The target is the large ribosomal subunit protein mL53 from Actinopterygii.

Target sequence: MAASKKAGVVLKTVKQIIVQFCPFDNNARSAREFLSIVWSDRARSTNMNCEVITQVKHDRSEPTIDVMFVDGERLLMKGSNLTIKEILSALQSHCSAKDPQAKAGDKK

Starting binder sequence: SEERLERFEEFFAERAEEGSRVQRLMANIFLEAYPELSEEEKEEKYDQLVENLPDDLREIFEEYLEQN

Structure prediction before any mutation:
């Protein structure tokens, strides 16, 4: 049987995400896509306590994704040169390293 | 043309009210940023704005244009 191929993200070990970008700049595409994914009901259901904050900029500053994990570590990604796949991969690697139970779960 | 800019802005106003959770977020983000552009910038960036829509919103916008 064909399985769903929808991209998902598990935010179990994430406390806060701040996404800063200029919405009309081409270099912000991956940051906008990331925001759409983590703001989604699917991502929210993995951690109802994760705070996702957007900061809309108008000065052409570089997009940033700032992730704070429940253990106090932070992951800062500069979105202008990262694809959505690279951003999600980095996030999930950090999440998996902090939560051994994520390997055993049915849904991520 | 002013007409396509007006339809673009109307689309986001509609999505901000009636859209899914993600659509409302994105619509409000674009509505916050759009007035910061001059009319000349809006015209220059129109194709870029449409290209930068998430895929599902872009499809809905294209249908919206066919109706209006």
């Amino acid at each position: 049987m064909a399985a769903s191929k929808k991209a998902g993200v598990v935010l179990k070990t994430v406390k806060q995400i701040i996404v800063q970008f200029c919405p009309f700049d081409n270099n912000a595409r991956s940051a906008r896509e990331f925001l759409s994914i983590v703001w989604s009901d699917r991502a929210r259901s993995t951690n109802m306590n994760c705070e996702v904050i957007t900061q809309v900029k108008h000065d052409r500053s570089e997009p940033t994704i700032d992730v704070m994990f429940v253990d106090g570590e932070r992951l800062l990604m500069k979105g202008s040169n990262l694809t959505i796949k690279e951003i999600l991969s980095a996030l999930q690697s950090h999440c998996s390293a902090k939560d051994p139970q994520a390997k055993a779960g049915d849904k991520k | 043309s002013e007409e396509r800019l007006e339809r673009f802005e109307e689309f986001f106003a509609e999505r901000a009210e009636e859209g899914s959770r993600v659509q409302r977020l994105m619509a409000n983000i674009f509505l916050e940023a759009y007035p910061e552009l001059s009319e000349e910038e809006k015209e220059e960036k129109y194709d870029q704005l449409v290209e930068n829509l998430p895929d599902d919103l872009r499809e809905i916008f294209e249908e919206y244009l066919e109706q209006n």

All structures and effects of mutation described here are computational predictions, not measurements.

The first variant, L25->P + Y34->A, is predicted to diminish binding severely. In the starting binder, which serves as the working design, L25 lies in helix 2 against the target's L35 and W39, and Y34, farther along that helix, meets the target's F24. The variant cannot be placed reliably on the target. Proline lacks the backbone NH that a helix needs for hydrogen bonding, and alanine removes an aromatic surface, so either mutation could be responsible.

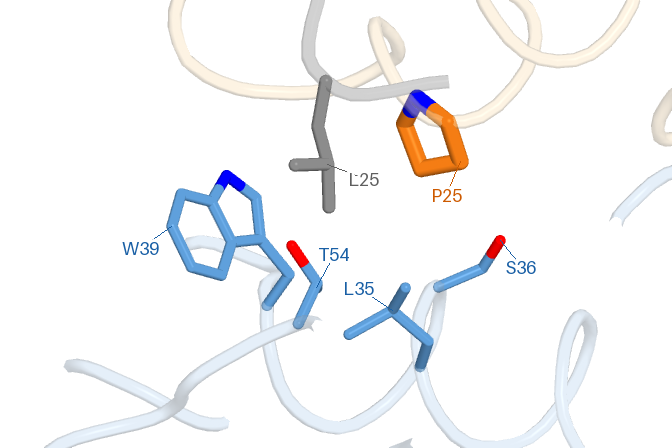
L25->P is laid onto the earlier pose near target L35, S36, W39 and T54, with the old side chain gray, the new one orange and target residues blue. Here and below, any dashes link polar atoms that lie close in one sampled model; the text goes by what most predictions agree on, which may be fewer bonds.

With L25->P + F30->Y + A33->F, computed binding goes down sharply. Binder residues F30 and A33, both in helix 2, originally rest on the target's loop residues P23 and F24. No dependable arrangement of the complex emerges after mutation. The proline is again a plausible cause, and it obscures whatever the two larger side chains contribute.

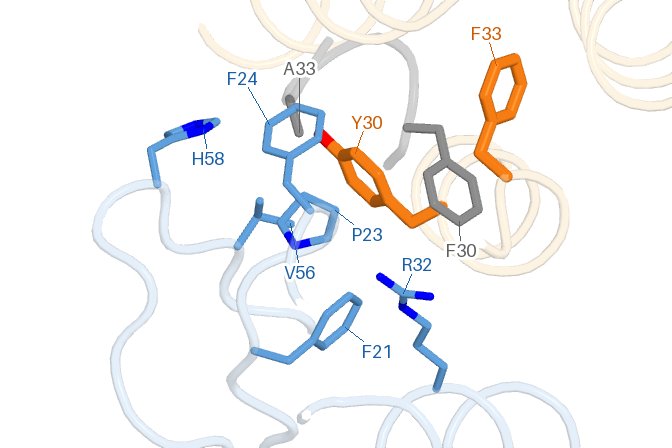
F30->Y + A33->F is shown with target F21, P23, F24, R32, V56 and H58.

The predicted effect of L25->P + F30->Q + A33->F is also strongly negative. Glutamine puts a polar amide where the binder's F30 offered a nonpolar ring to target P23 and F24, and the binding mode is again uncertain. The proline is common to all the variants so far, which suggests, without isolating it, that helix 2 must stay regular where it crosses target L35 and W39.

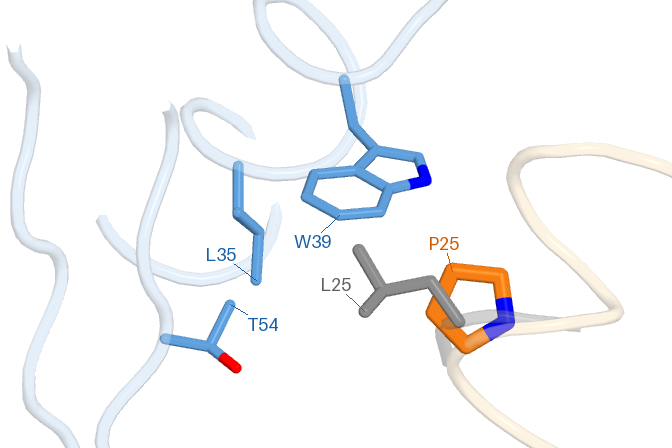
L25->P is superimposed on the earlier pose beside target L35, W39 and T54.

R21->F + F30->R + E36->N is predicted to be very damaging. In the working design's helix 2, R21 lies against target W39 and hydrogen-bonds to its backbone, while E36 touches target H58. A phenylalanine side chain cannot donate that bond, and arginine at binder position 30 brings a charge to a nonpolar patch. Both are plausible liabilities, but the variant yields no trustworthy pose in which to examine them.

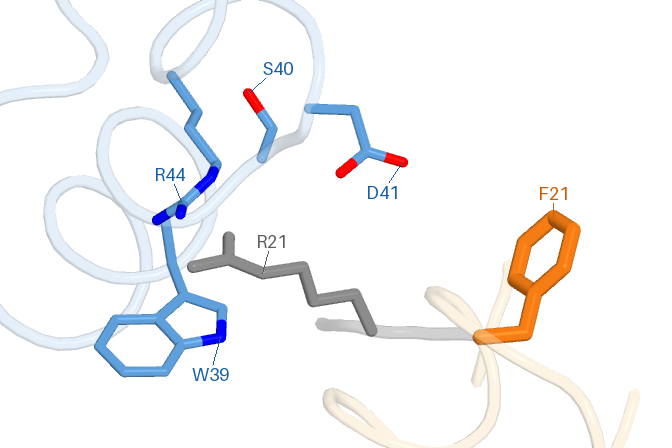
R21->F is overlaid on the earlier pose with target W39, S40, D41 and R44.

M26->F + F30->Y + A33->F sends computed binding steeply down. The binder's M26, in the middle of helix 2, originally contacts L35 and S36 on a target helix. Replacing its flexible chain with a rigid ring while enlarging two neighbours may crowd this face of the binder. The complex is too uncertain to assign the loss to any one mutation.

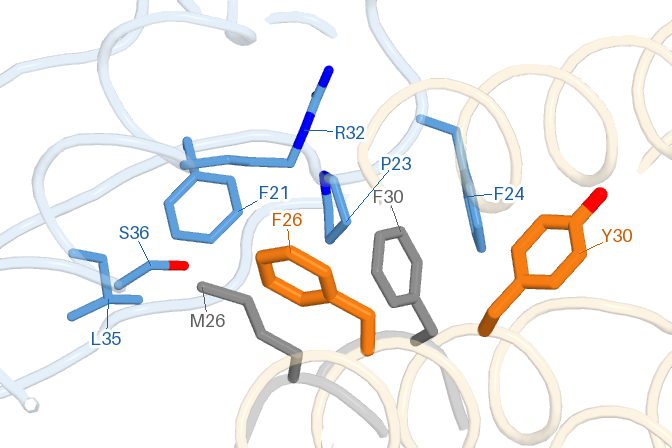
M26->F + F30->Y is laid onto the earlier pose among target F21, P23, F24, R32, L35 and S36.

For A33->Y + Y34->F + Q48->Y, the predicted effect is negative. The binder's Y33 reaches beyond target P23 and F24 to V56 and H58, but its F34 makes no lasting contact. In binder helix 3, Y48 hydrogen-bonds to target N26, whereas Q48 bonded to the backbone of target F24. Binder residues I29, F30 and L37 also lose contacts, so the gain at position 33 may be outweighed by a looser fit around it.

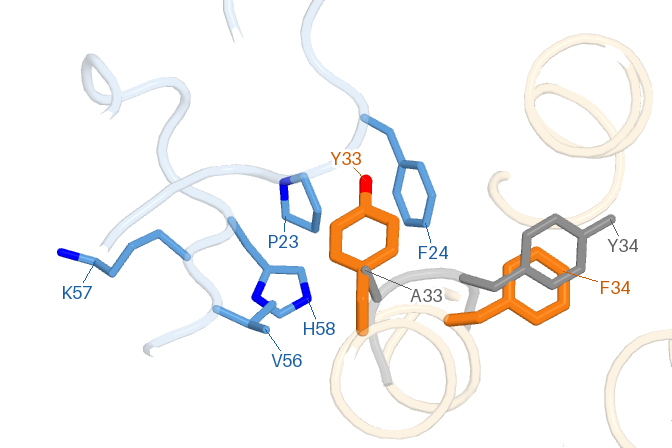
A33->Y + Y34->F appears with target P23, F24, V56, K57 and H58.

F30->L + K45->R is predicted to be harmful. Leucine at binder position 30 keeps the contact with target P23 but gives up F24. In helix 3, where K45 had no steady partner, R45 reaches target F24 and hydrogen-bonds to the backbone of H58. It also approaches the target's R60, and binder N52 loses its hydrogen bond to target R32. Repulsion between the arginines and these lost interactions may cancel the benefit of the longer reach.

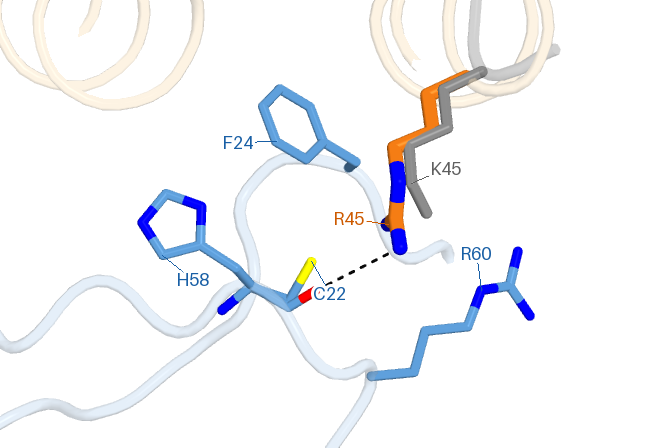
K45->R is shown near target C22, F24, H58 and R60, with the old binder laid onto the new pose.

M26->W + A33->F + K45->H is predicted to boost binding, and this variant becomes the working design. The binder's W26 retains the contact with target L35, extends to F21 and R32, and hydrogen-bonds to S36. Tryptophan suits such a site because it combines a broad ring with an NH donor, which the phenylalanine tried here lacks. Binder F33 spans target P23, F24, V56 and H58, and binder H45 settles against F24 with a ring that is usually uncharged.

Nearby, binder E36 gains a hydrogen bond to target H58, while binder F30 loses touch with target F24. The three mutations share the credit, but A33->F is evidently compatible with better predicted binding despite its presence in earlier losses.

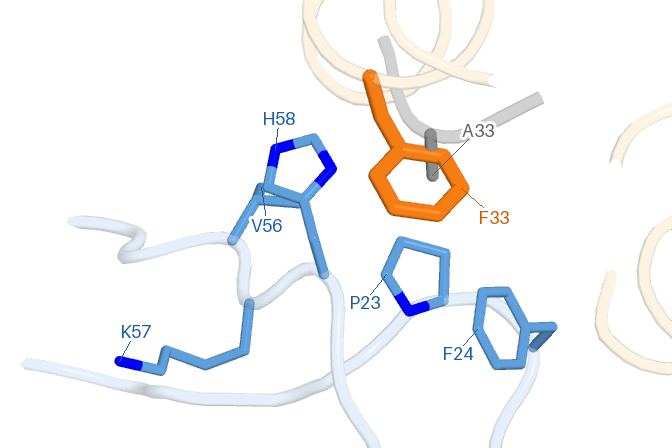
A33->F is drawn with target P23, F24, V56, K57 and H58.

Computed binding goes down with R21->L + E36->H. In the working design, R21 forms a salt bridge with target D41 besides lying against W39. Leucine still touches D41 and bonds to W39 through its own backbone, but loses the charge pairing and the packing on the ring. Binder H36 stays against target H58 without the hydrogen bond that glutamate made. The original polar side chains thus appear useful, even though R21 sits near the target's positively charged R44.

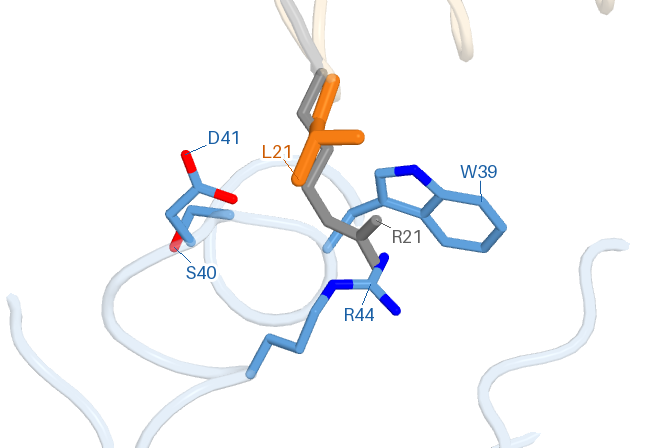
R21->L is seen beside target W39, S40, D41 and R44.

L25->V + W26->D + F33->V is predicted to be highly damaging. These mutations shrink the binder side chains that cover the target's L35, W39, F21 and the loop around F24, and no credible pose remains. Valine favors helices less than leucine does, and aspartate introduces a charge into a partly nonpolar site. Lost packing and a less stable helix may both contribute.

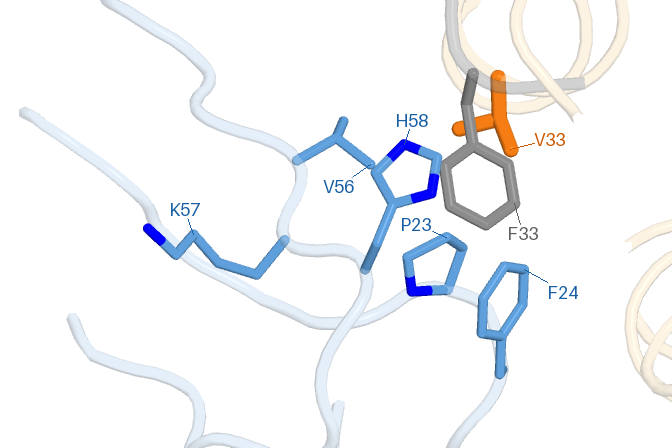
F33->V is shown alongside target P23, F24, V56, K57 and H58.

I29->M + H45->V has a negative predicted effect. In binder helix 2, I29 rests on the target's strand residues T54 and V56, and methionine adds F21, P23 and L35. However, binder W26 loses target F21, and binder F33 and L49 lose target P23, suggesting that methionine competes with its neighbours for the same surface. Valine at binder position 45 also fails to maintain histidine's contact with target F24.

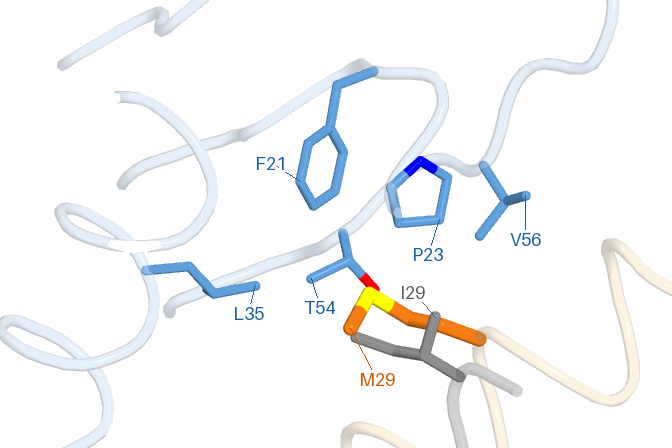
I29->M is drawn among target F21, P23, L35, T54 and V56.

F12->L + F30->L is predicted to be strongly advantageous, and both mutations enter the working design. The contacts do not explain the gain. Position 12, in binder helix 1, has no steady target contact before or after, and position 30 goes from none to merely grazing target P23. The leucines may let the binder's own helices fit together better. F30->L earlier accompanied a loss, but with a different partner mutation and at a stage when F30 still touched target F24.

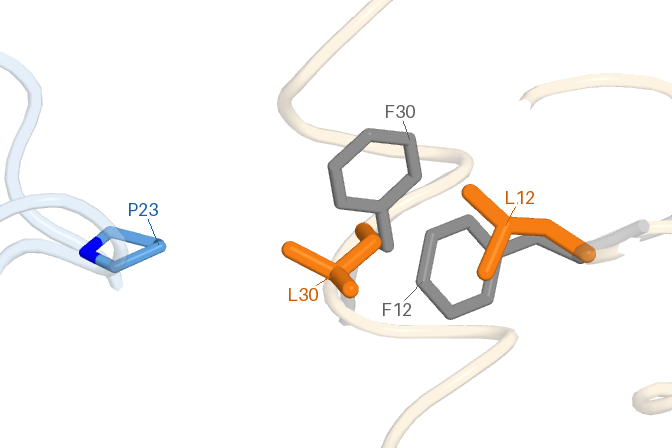
F30->L + F12->L is shown with target P23.

With Q48->E + D56->E, computed binding drops greatly. The working design's Q48 lies against target F24 and hydrogen-bonds to N26. Glutamate keeps the packing but exchanges that bond for a salt bridge with target R60. In binder helix 4, E56 pairs with target K5, where D56 had no steady partner. Binder N52 meanwhile loses its hydrogen bond to the backbone of target P23 and gains one to N26. The new salt bridges may be poor compensation for the original hydrogen bonds.

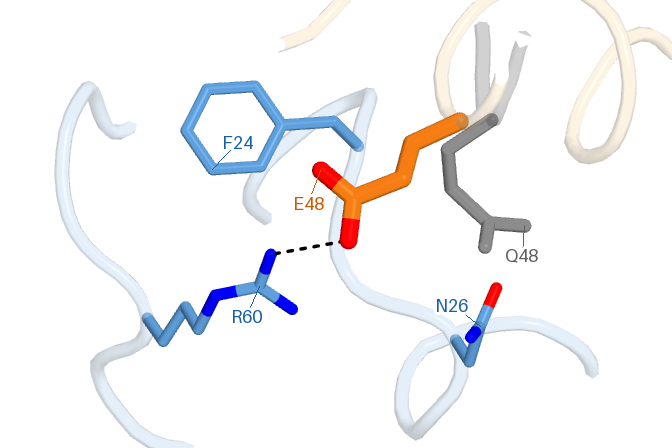
Q48->E is shown with target F24, N26 and R60.

L5->F + Q48->E is predicted to diminish binding. Position 5, in binder helix 1, makes no stable target contact with either side chain. Binder E48 only brushes target F24, N26 and R60, so glutamine's packing and hydrogen bond are lost with little in return, a likely source of the decline.

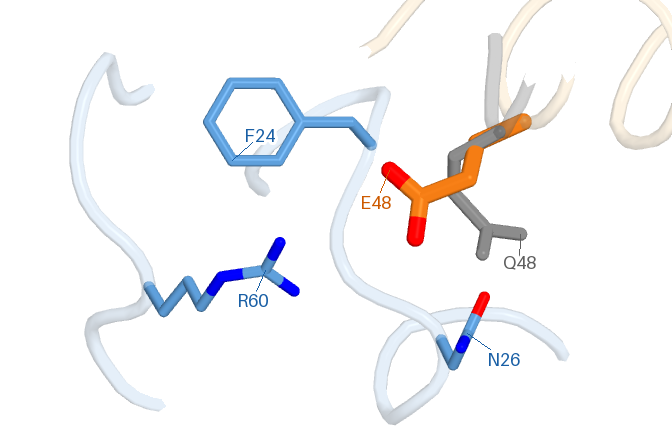
Q48->E appears beside target F24, N26 and R60.

The predicted effect of Q48->E + E66->A is negative as well. Position 66, in binder helix 4, holds no target contact in either form. Binder E48 lies against target F24 and again pairs with R60 in place of bonding to N26. Removing water from charged groups is costly, which may explain why the salt bridge brings no net benefit.

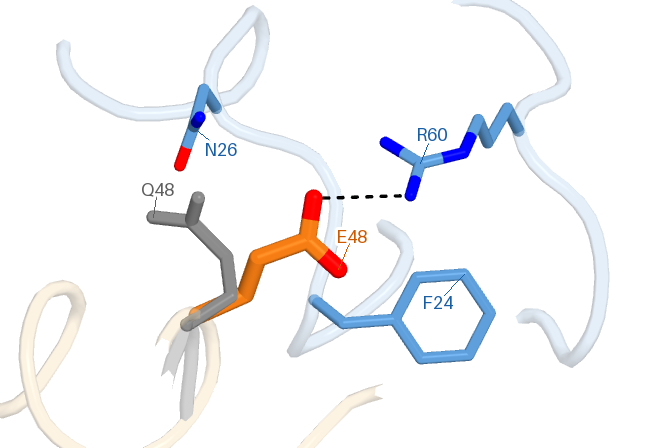
Target F24, N26 and R60 are drawn around Q48->E.

L5->F + Q48->E + D56->E is predicted to be very harmful. Neither F5 nor E56 of the binder engages the target steadily, and E48 pairs with target R60 while leaving F24 and N26. Hydrogen bonds from binder E36 to target H58 and from binder N52 to the backbone of target P23 also disappear. Compared with L5->F + Q48->E, the added D56->E seems to deepen the loss, perhaps indirectly.

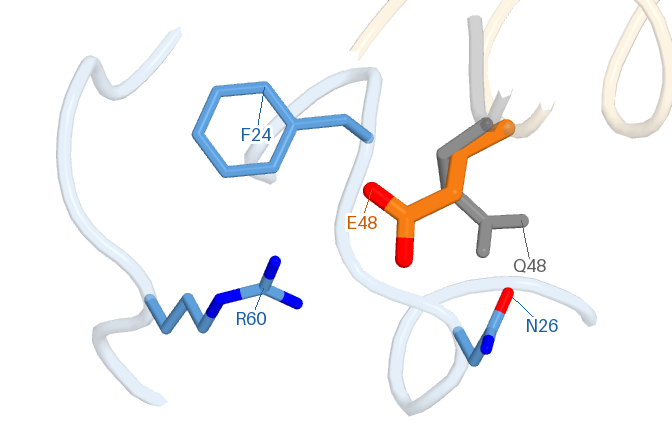
Q48->E is viewed with target F24, N26 and R60.

E9->A + E14->K + Q48->E lowers computed binding. The two positions in binder helix 1 have no steady target contacts before or after, and E48 once more trades target N26 for R60. Although Q48->E is never tested alone, its association with losses among varied partners suggests that the neutral amide fits this site better.

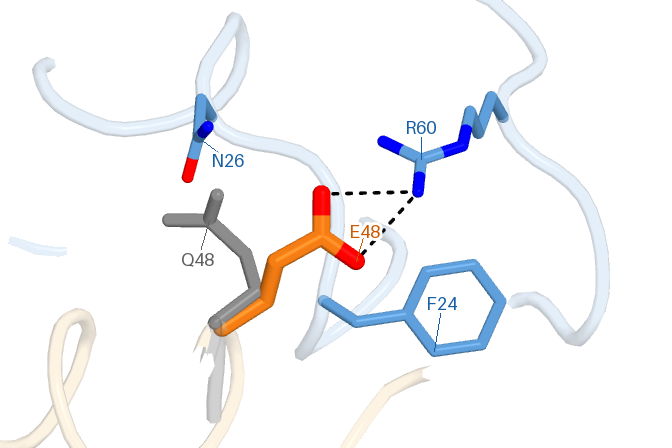
Q48->E is pictured near target F24, N26 and R60.

The best design overall carries F12->L + M26->W + F30->L + A33->F + K45->H. It is predicted to bind far better than the starting binder, and its interface is modelled with confidence.

Final binder sequence: SEERLERFEEFLAERAEEGSRVQRLWANILLEFYPELSEEEKEEHYDQLVENLPDDLREIFEEYLEQN

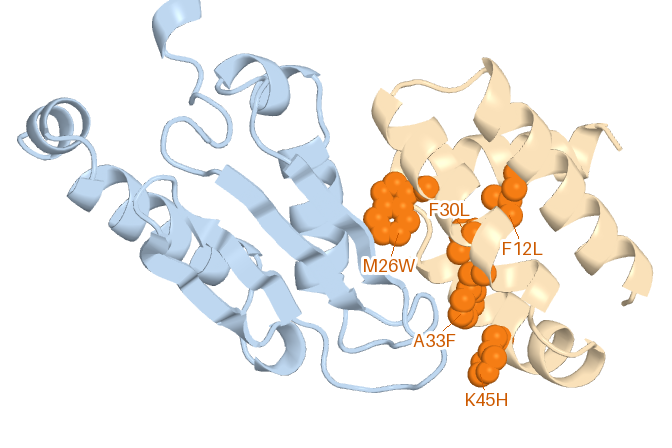
The whole final complex has the target in pale blue, the binder in pale orange and the side chains that differ from the start as orange spheres.

The predictions favor a binder whose helix 2 presents large, mostly nonpolar side chains: L25 against target L35 and W39, W26 against target F21, R32 and L35 with a hydrogen bond to S36, I29 on target T54, and F33 across target P23, F24, V56 and H58. Charged residues flank this surface, with R21 engaging target W39 and D41, and E36 bonding to target H58. From helix 3, the preferred arrangement sets H45 and L49 against target F24, with neutral amides at 48 and 52 bonding to target N26, R32 and the backbone of P23. Leucines at binder positions 12 and 30 are favored as a pair, although they hardly meet the target.

Judging from combined mutations, the predictions disfavor proline within helix 2, shrinking its central side chains, methionine at 29, arginine at 45 near target R60, and glutamate at 48, especially together with glutamate at 56. Added contacts or salt bridges are not enough in themselves, and need to be weighed against the packing and hydrogen bonds they displace.